User: A phenylalanine sits on a strand of my target, a DUF2969 family protein from Agrilactobacillus fermenti. How does this nanobody meet it?

Target: MAKKEQKIDVEVKDISAGETQKFELWIKDSAFATITQISEQRFETQFASQIEPRHFKTLDDAINDALMEYNLHRGS

Starting nanobody: QVQLVESGGGLVQPRGSLRLSCAASGFNFEGSLFSWYRQAPGKEREMVSTIIIRFGIINYSDSVKGRFTISRDNAKNTVYLHMNSLKPEDTAVYYCNAWTDSSRPWGQGTQVTVSS

Here is the predicted structure of the unmutated complex.
């Protein structure tokens, strides 16, 4: 019996320009976070609702943080 | 080292099916975001589908939604694109891409041709 998948309706939009690798994370029709690779092993997440960006060594940690932040502040 | 190798392209009749494979090596597969892009002659490259491997977060472009399915096999470090109900406008070179901790490698591309 397959586990029930917990579906998070997050979309990824590639907005990279030049040599800068950058992705937006969207819920429905609103971008809630942007993840930018500043350099090797250095990622910056900027939330639309926050002034201070956050930094991570891995893409995986940046994505996980963004998903957890969304879940904690999911406005319902 | 870091490598993505696409395979599974070919010539297929309309309404047919193909499965593309993207075999990855040299980086942390589970910590990566994989994408399929395609580029038809004379057109800009467009995103087809994405998957965030660890979390199973999947997205599709509107043009393929309901017809294409992305999946992964972590044991084989491989991402798949299952293409069904193929149309002539799906004819393109399909590229696998990964966003990793250190780089953004691309595969060489695999040609998909849907006869008109």
């Amino acid at each position: 019996m397959a586990k029930k998948e917990q579906k998070i309706d997050v979309e990824v939009k590639d907005i990279s320009a030049g040599e800068t690798q950058k992705f937006e994370l969207w819920i429905k029709d609103s971008a809630f976070a942007t993840i930018t690779q500043i350099s090797e092993q250095r990622f910056e997440t900027q939330f639309a609702s926050q002034i201070e960006p956050r930094h991570f060594k891995t893409l995986d940690d940046a994505i996980n943080d963004a998903l957890m932040e969304y879940n904690l502040h999911r406005g319902s | 080292q870091v490598q993505l190798v696409e395979s599974g392209g070919g010539l297929v009749q309309p309404r047919g099916s193909l499965r593309l494979s993207c075999a990855a090596s040299g980086f942390n597969f589970e910590g990566s975001l994989f994408s399929w892009y395609r580029q038809a002659p004379g057109k800009e490259r467009e995103m087809v589908s994405t998957i965030i491997i660890r979390f199973g977060i999947i997205n599709y472009s509107d043009s393929v939604k309901g017809r294409f399915t992305i999946s992964r096999d972590n044991a084989k470090n491989t991402v798949y694109l299952h293409m069904n109900s193929l149309k002539p406008e799906d004819t393109a070179v399909y590229y696998c891409n990964a966003w990793t901790d250190s780089s953004r490698p691309w595969g060489q591309g695999t040609q998909v041709t849907v006869s008109s």

Model: All structures and outcomes here are computed, not measured. Numbering is sequential along each chain, not by an antibody scheme. The binder's Leu33 and Trp99 rest on that residue, target Phe23. CDR2 covers target Val10 to Val12 and the helix carrying Asp60, Ile63 and Leu67, while CDR3 reaches target Asp14, Gln37 and Gln41.

User: Will I52V/D101Y/R104N let the binder engage the target more strongly?

Model: No, much less strongly, the model predicts, and no reliable pose emerges. In the parent sequence, the best design so far, Ile52 contacts target Val12 and Ile63, Asp101 hydrogen-bonds to target Gln37, Gln41 and Leu59, and Arg104 pairs with target Asp14. Any of these could be disturbed.

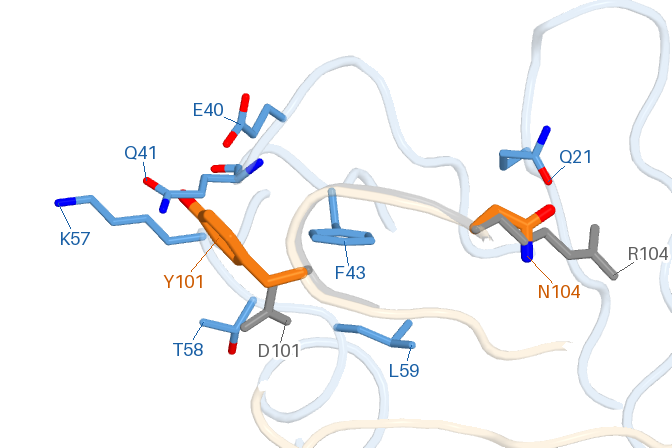
D101Y/R104N overlaid on the parent pose near target Gln21, Gln41 and Leu59, with old side chains gray, new ones orange and target residues blue. In every panel, a dashed line is a polar contact in that particular model; only those that persist from model to model count as bonds in the text.

User: What does G31K/R104H do to binding?

Model: It greatly weakens predicted binding, leaving the placement uncertain. Binder Gly31 only grazes the target, but histidine is shorter than Arg104 and mostly neutral, so it probably cannot keep the salt bridge to target Asp14.

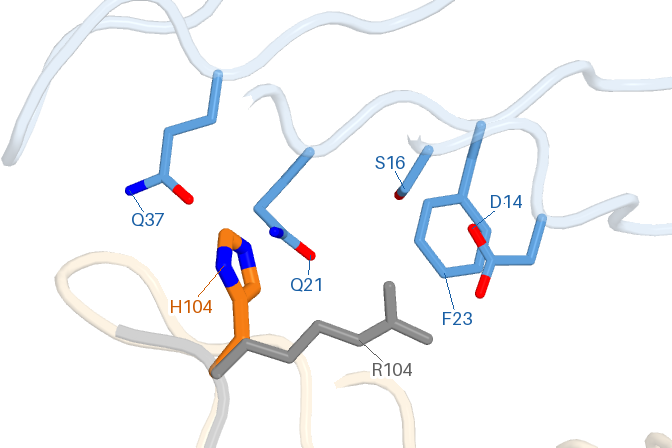
R104H on the parent pose, with target Asp14, Ser16 and Gln21.

User: What would you expect F55E/T100Y/D101T to do to binding strength?

Model: Probably weaken it sharply; no convincing complex forms. Binder Phe55 lies on target Ile63, Asn64 and Leu67, where glutamate would put charge against a largely nonpolar surface. The CDR3 substitutions may also upset the hydrogen bonds from Asp101.

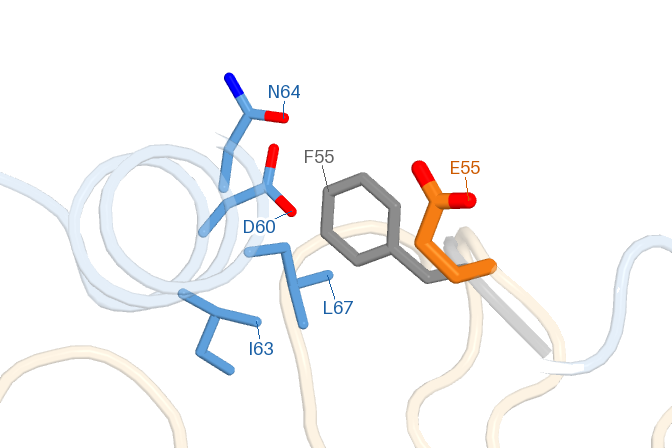
F55E on the parent pose, beside target Ile63, Asn64 and Leu67.

User: What's the verdict on G31L/S102D?

Model: Unfavourable, with weaker predicted binding and an unsettled pose. Binder Ser102 rests against target Glu40, which could repel an aspartate, and Leu31 adds bulk near target Asp60.

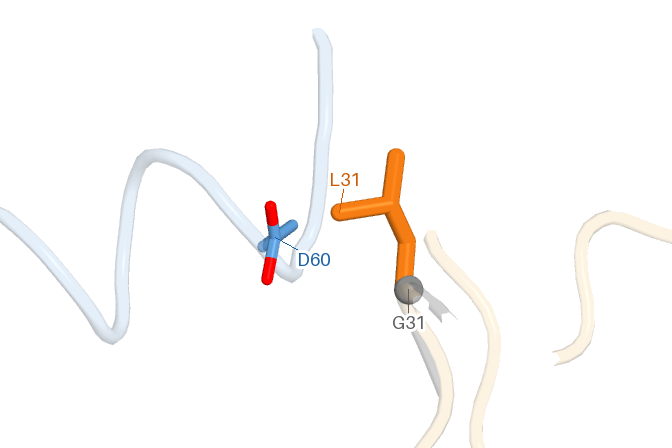
G31L on the parent pose, near target Asp60.

User: Is the effect of N28P/G31S/W99R on affinity positive, negative or null?

Model: Strongly negative, as predicted, with no dependable pose. Binder Trp99 covers target Phe23, Phe43 and Leu59 and hydrogen-bonds to Gln37. Arginine seems ill-suited to that greasy patch, though proline could also distort CDR1.

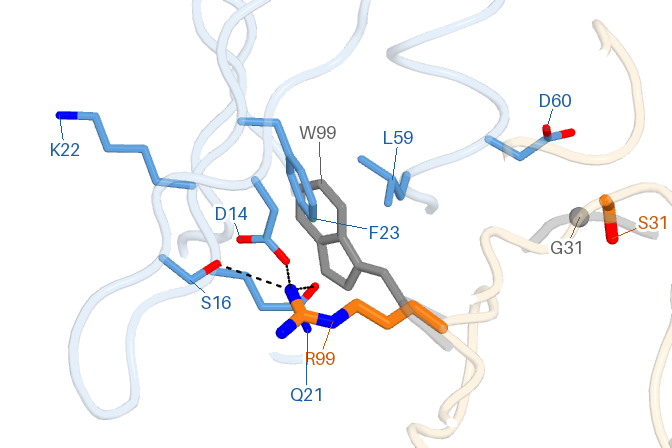
W99R/G31S near target Gln21, Phe23, Leu59 and Asp60.

User: Will N28T/W99F give a tighter grip?

Model: No, a much looser one is predicted, and the pose is unresolved. Phenylalanine keeps a ring but lacks the NH that Trp99 can offer target Gln37. Binder Asn28 has no steady contact, though it could influence loop shape.

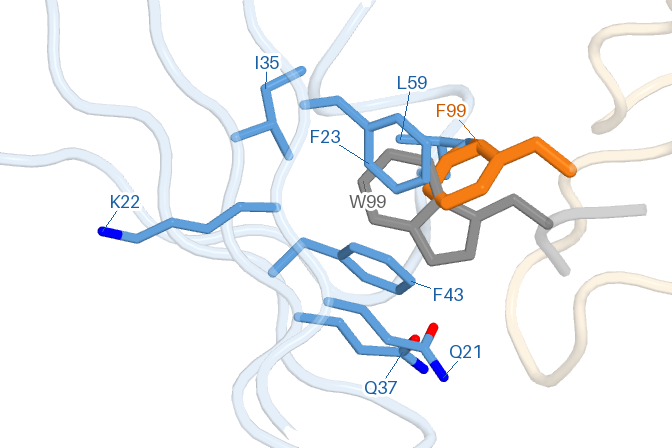
W99F among target Phe23, Gln37 and Phe43.

User: What does N28T/W99I do?

Model: It weakens modelled binding severely, again without a credible pose. Isoleucine branches close to the backbone and may fit poorly against target Phe23, but the shared N28T prevents blaming position 99 alone.

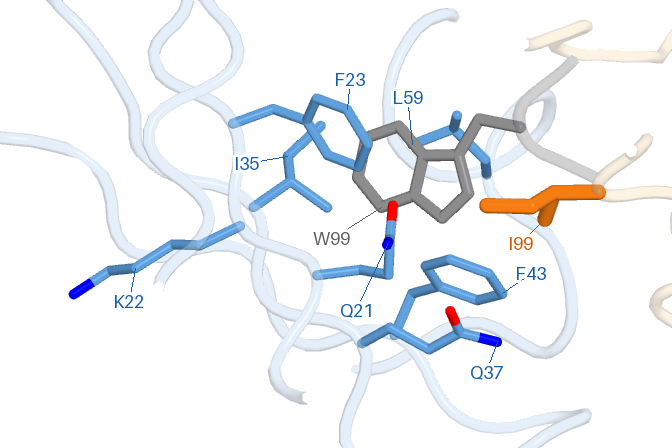
W99I among target Gln21, Phe23 and Phe43.

User: What would you expect from L33P/D101S?

Model: Probably far weaker binding; the model cannot place the binder. Proline may distort the backbone where Leu33 meets target Val12 and Phe23, and serine may be too short to replace Asp101's hydrogen bond to the target's Leu59 backbone.

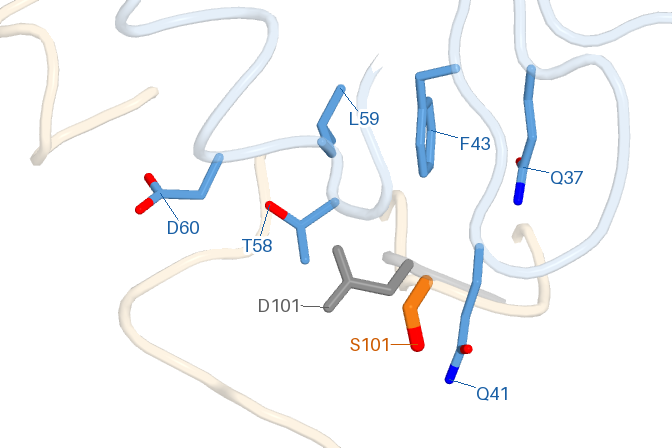
D101S on the parent pose, near target Gln37, Thr58 and Leu59.

User: And the verdict on R54I/S102K/R104K?

Model: Very unfavourable for predicted binding, with no trustworthy pose. Isoleucine cannot form Arg54's salt bridge to target Asp60. Lys104 keeps a charge for target Asp14 and Lys102 might suit Glu40, but these apparently do not compensate.

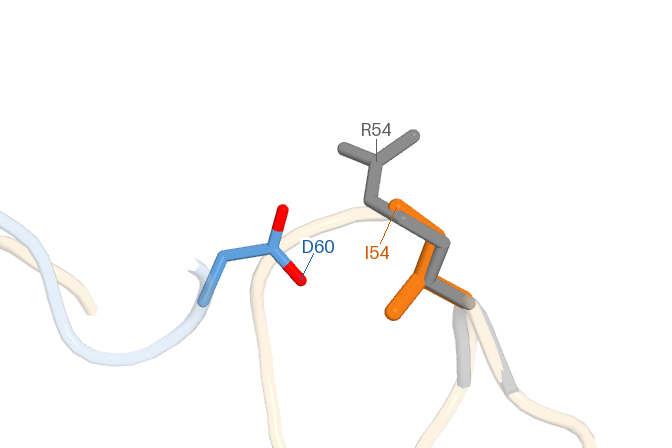
R54I on the parent pose, beside target Asp60.

User: Is W99L/S103G positive, negative or null for affinity?

Model: Positive, by prediction, so this variant becomes the parent sequence. Leu99 keeps target Gln21 and Phe23 but gives up tryptophan's other contacts, including its hydrogen bond. Gly103 brushes target Gln37, whereas serine had no steady partner. Binder Thr50, Phe55 and Ile57 gain target Val12, Asp60 and Glu11, respectively, while Leu33 loses Val12 and Asn59 loses its bond to Val10. A smaller side chain and a more flexible loop may let the binder settle differently, but neither substitution can take sole credit.

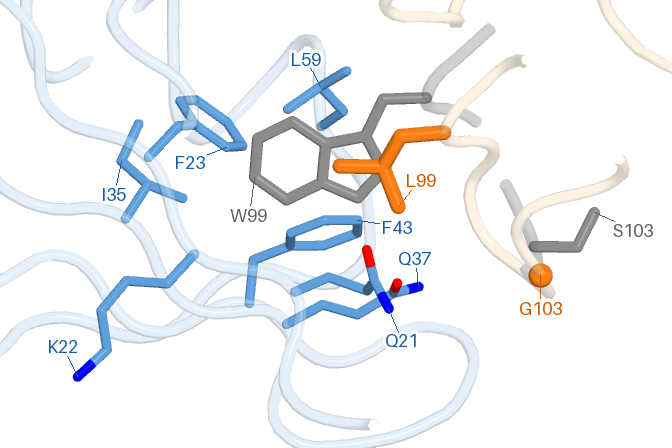
W99L/S103G near target Gln21, Phe23 and Gln37.

User: Will E30R/F55N/I57N strengthen engagement?

Model: No, predicted binding falls steeply and the pose is indeterminate. Binder Phe55 and Ile57 cover target Val10, Val12, Ile63 and Leu67, and small polar asparagines would probably cover them poorly. Binder Glu30 only skims target Asp60.

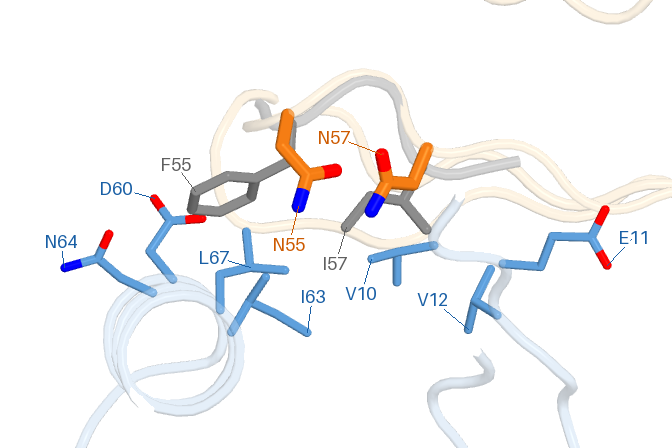
F55N/I57N on the parent pose, with target Val10, Val12, Ile63 and Leu67.

User: What does N59D/G103S/R104P do to binding?

Model: It greatly weakens it in the model, which settles on no pose. Proline cannot reproduce Arg104's bonds to target Asp14, Ser16 and Gln21. Asp59 lacks the amide with which asparagine can bond to the target's Val12 backbone, and Ser103 may stiffen CDR3.

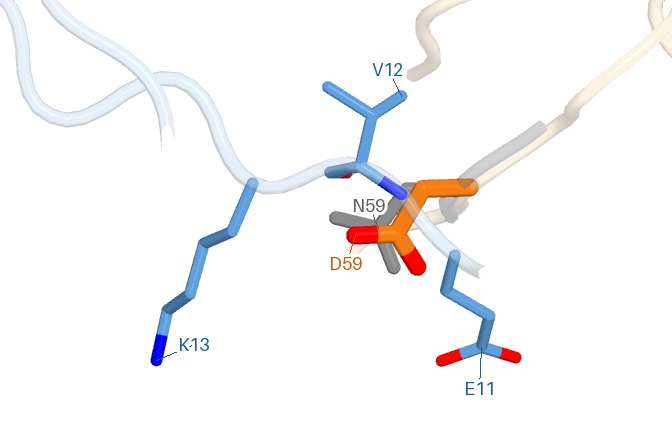
N59D on the parent pose, beside target Glu11, Val12 and Lys13.

User: What would you expect of F55M/N59M/T100M?

Model: Probably much weaker binding, in a different pose. Met55 leaves Phe55's site for target Asn71 and Arg74. Met59 touches target Val12 and Ile63 without the former hydrogen bond, and Met100 loses Thr100's backbone bond to target Gln37. Nonpolar character alone seems insufficient to hold the arrangement.

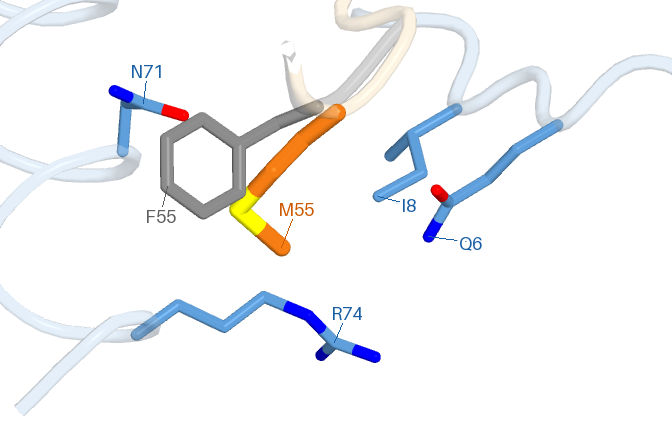
F55M near target Asn71 and Arg74, with the parent overlaid on the variant's pose.

User: What's the verdict on E30H/L33F?

Model: Highly unfavourable for computed binding, with no clear placement. Leu33 already sits against target Phe23, so a larger ring may crowd it. Binder Glu30's marginal contact explains little.

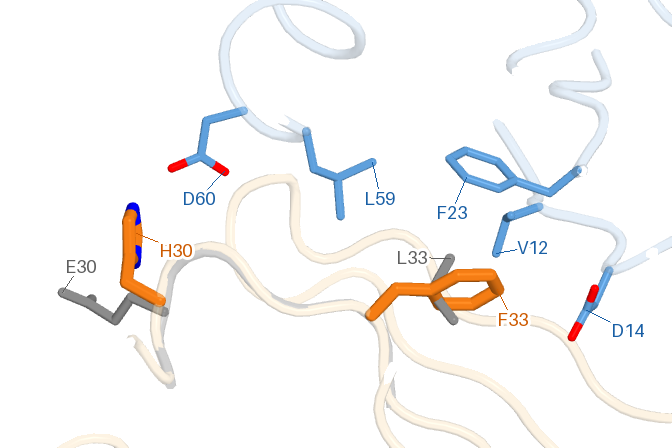
E30H/L33F on the parent pose, near target Val12, Phe23 and Asp60.

User: Does R54K/N59H/S102R have a positive, negative or null effect?

Model: A large negative one on predicted affinity, and the binder shifts. Lys54 keeps the charge but loses target Asp60, barely reaching Gly75. His59 trades target Val12 for Val10 and Ile63, and Arg102 leaves Glu40. Binder Arg72 gains a salt bridge to target Glu5, but Leu33 slips off target Phe23, and Thr50 and Ile52 off Val12, which probably costs more.

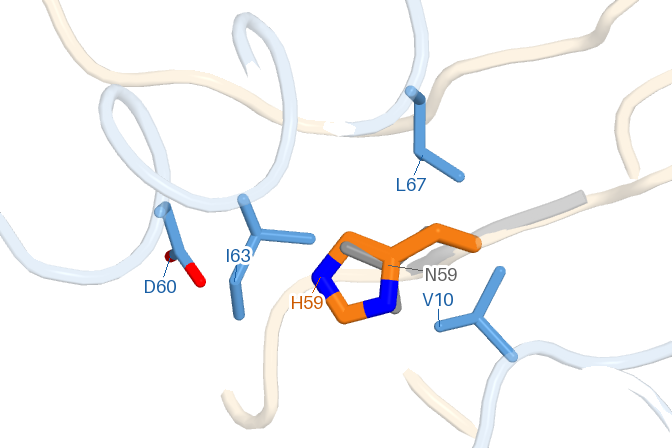
N59H near target Val10 and Ile63, with the parent overlaid on the variant's pose.

User: Will I58L/N59G/D101N let it engage more strongly?

Model: Yes, more strongly, the model predicts, making this the parent sequence. Ile58 only grazed the target's strand, whereas Leu58 forms a backbone-to-backbone hydrogen bond with Val12. Gly59 gives up asparagine's bond there, perhaps letting the backbones approach. Asn101 keeps aspartate's contacts without its charge, and binder Ser35 gains a hydrogen bond to target Asp14. The individual contributions cannot be separated.

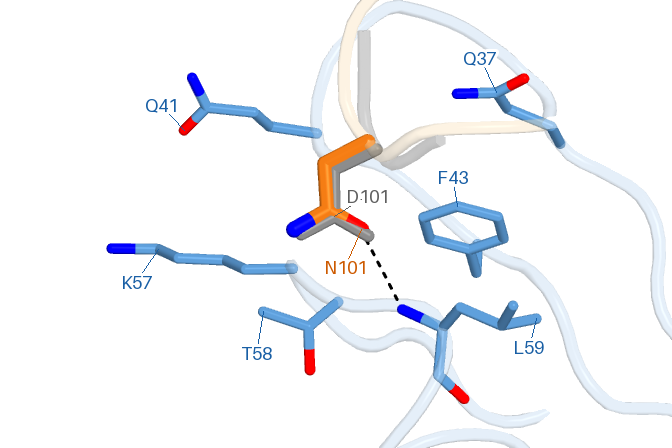
D101N among target Gln37, Gln41, Thr58 and Leu59.

User: What does T50K/L58K/R104Q do?

Model: It sharply weakens predicted binding, and no pose is convincing. Lys50 brings a long, charged side chain to threonine's contact with target Val12, Lys58 might disturb the backbone pairing there, and neutral Gln104 cannot form a salt bridge with target Asp14.

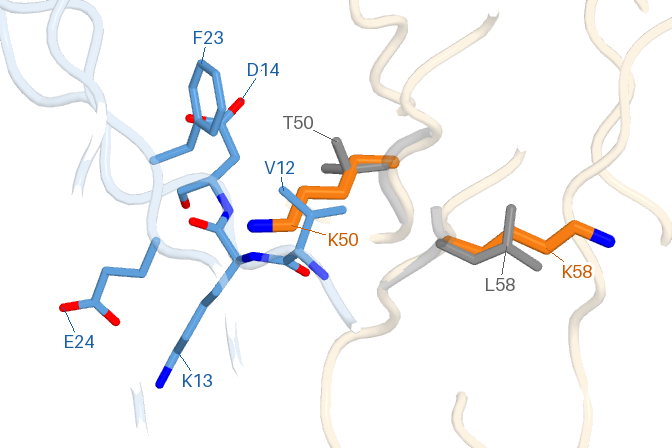
T50K/L58K on the parent pose, near target Val12, Lys13 and Asp14.

User: What would you expect F55R/I57V to do?

Model: Probably weaken binding considerably. Arg55 hydrogen-bonds to target Asn64 and keeps Leu67, but loses Asp60 and Ile63. Val57 retains isoleucine's partners, and binder Lys65 gains a salt bridge to target Glu11. The new polar bonds apparently cannot replace the ring's packing, though the smaller valine may also contribute.

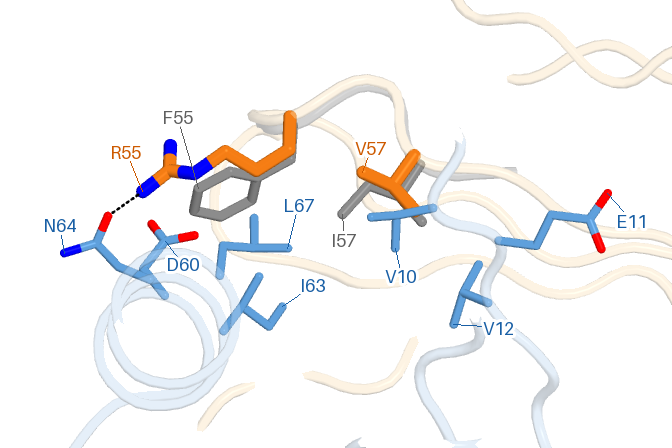
F55R/I57V with target Val10, Val12, Ile63, Asn64 and Leu67.

User: Which design is best overall?

Model: The one combining W99L/S103G with I58L/N59G/D101N. Its predicted binding is far better than the starting design's, and its interface is modelled with confidence.

Final nanobody: QVQLVESGGGLVQPRGSLRLSCAASGFNFEGSLFSWYRQAPGKEREMVSTIIIRFGILGYSDSVKGRFTISRDNAKNTVYLHMNSLKPEDTAVYYCNALTNSGRPWGQGTQVTVSS

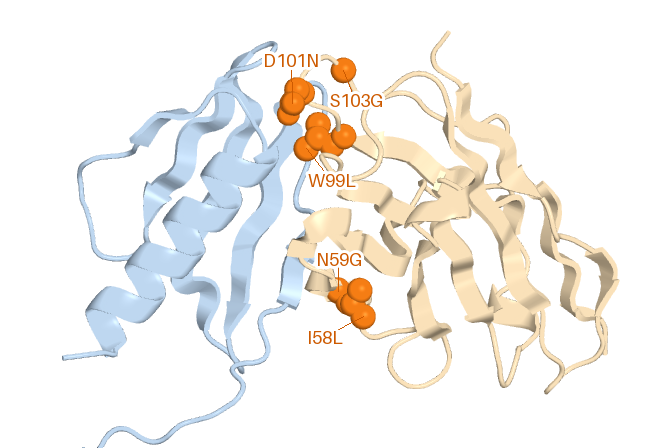
The final complex, target pale blue and binder pale orange, with side chains that differ from the start as orange spheres.

User: So what does this target want from a binder?

Model: The predictions favour nonpolar packing bordered by polar anchors, although substitutions always came in groups, so each preference is an inference. On the binder, Leu33 and Leu99 cover target Phe23, Thr50, Ile52 and Ile57 surround target Val12, and the ring of Phe55 lies on target Ile63 and Leu67. Arg54 and Arg104 pair with target Asp60 and Asp14, the latter also held by binder Ser35 and Tyr37.

They also favour close backbone contact: Leu58, beside a small Gly59, pairs with target Val12, while Thr100 and Asn101 bond to target Gln37, with Gly103 nearby. Asparagine or aspartate at binder position 101 reaches the target's Leu59 backbone.

The changes to avoid are those that accompany weaker predicted binding: charged or polar replacements on the nonpolar patches, loss of the Phe55 ring, extra bulk at binder positions 33 or 59, prolines in the binding loops, and replacement of either anchoring arginine, even by lysine.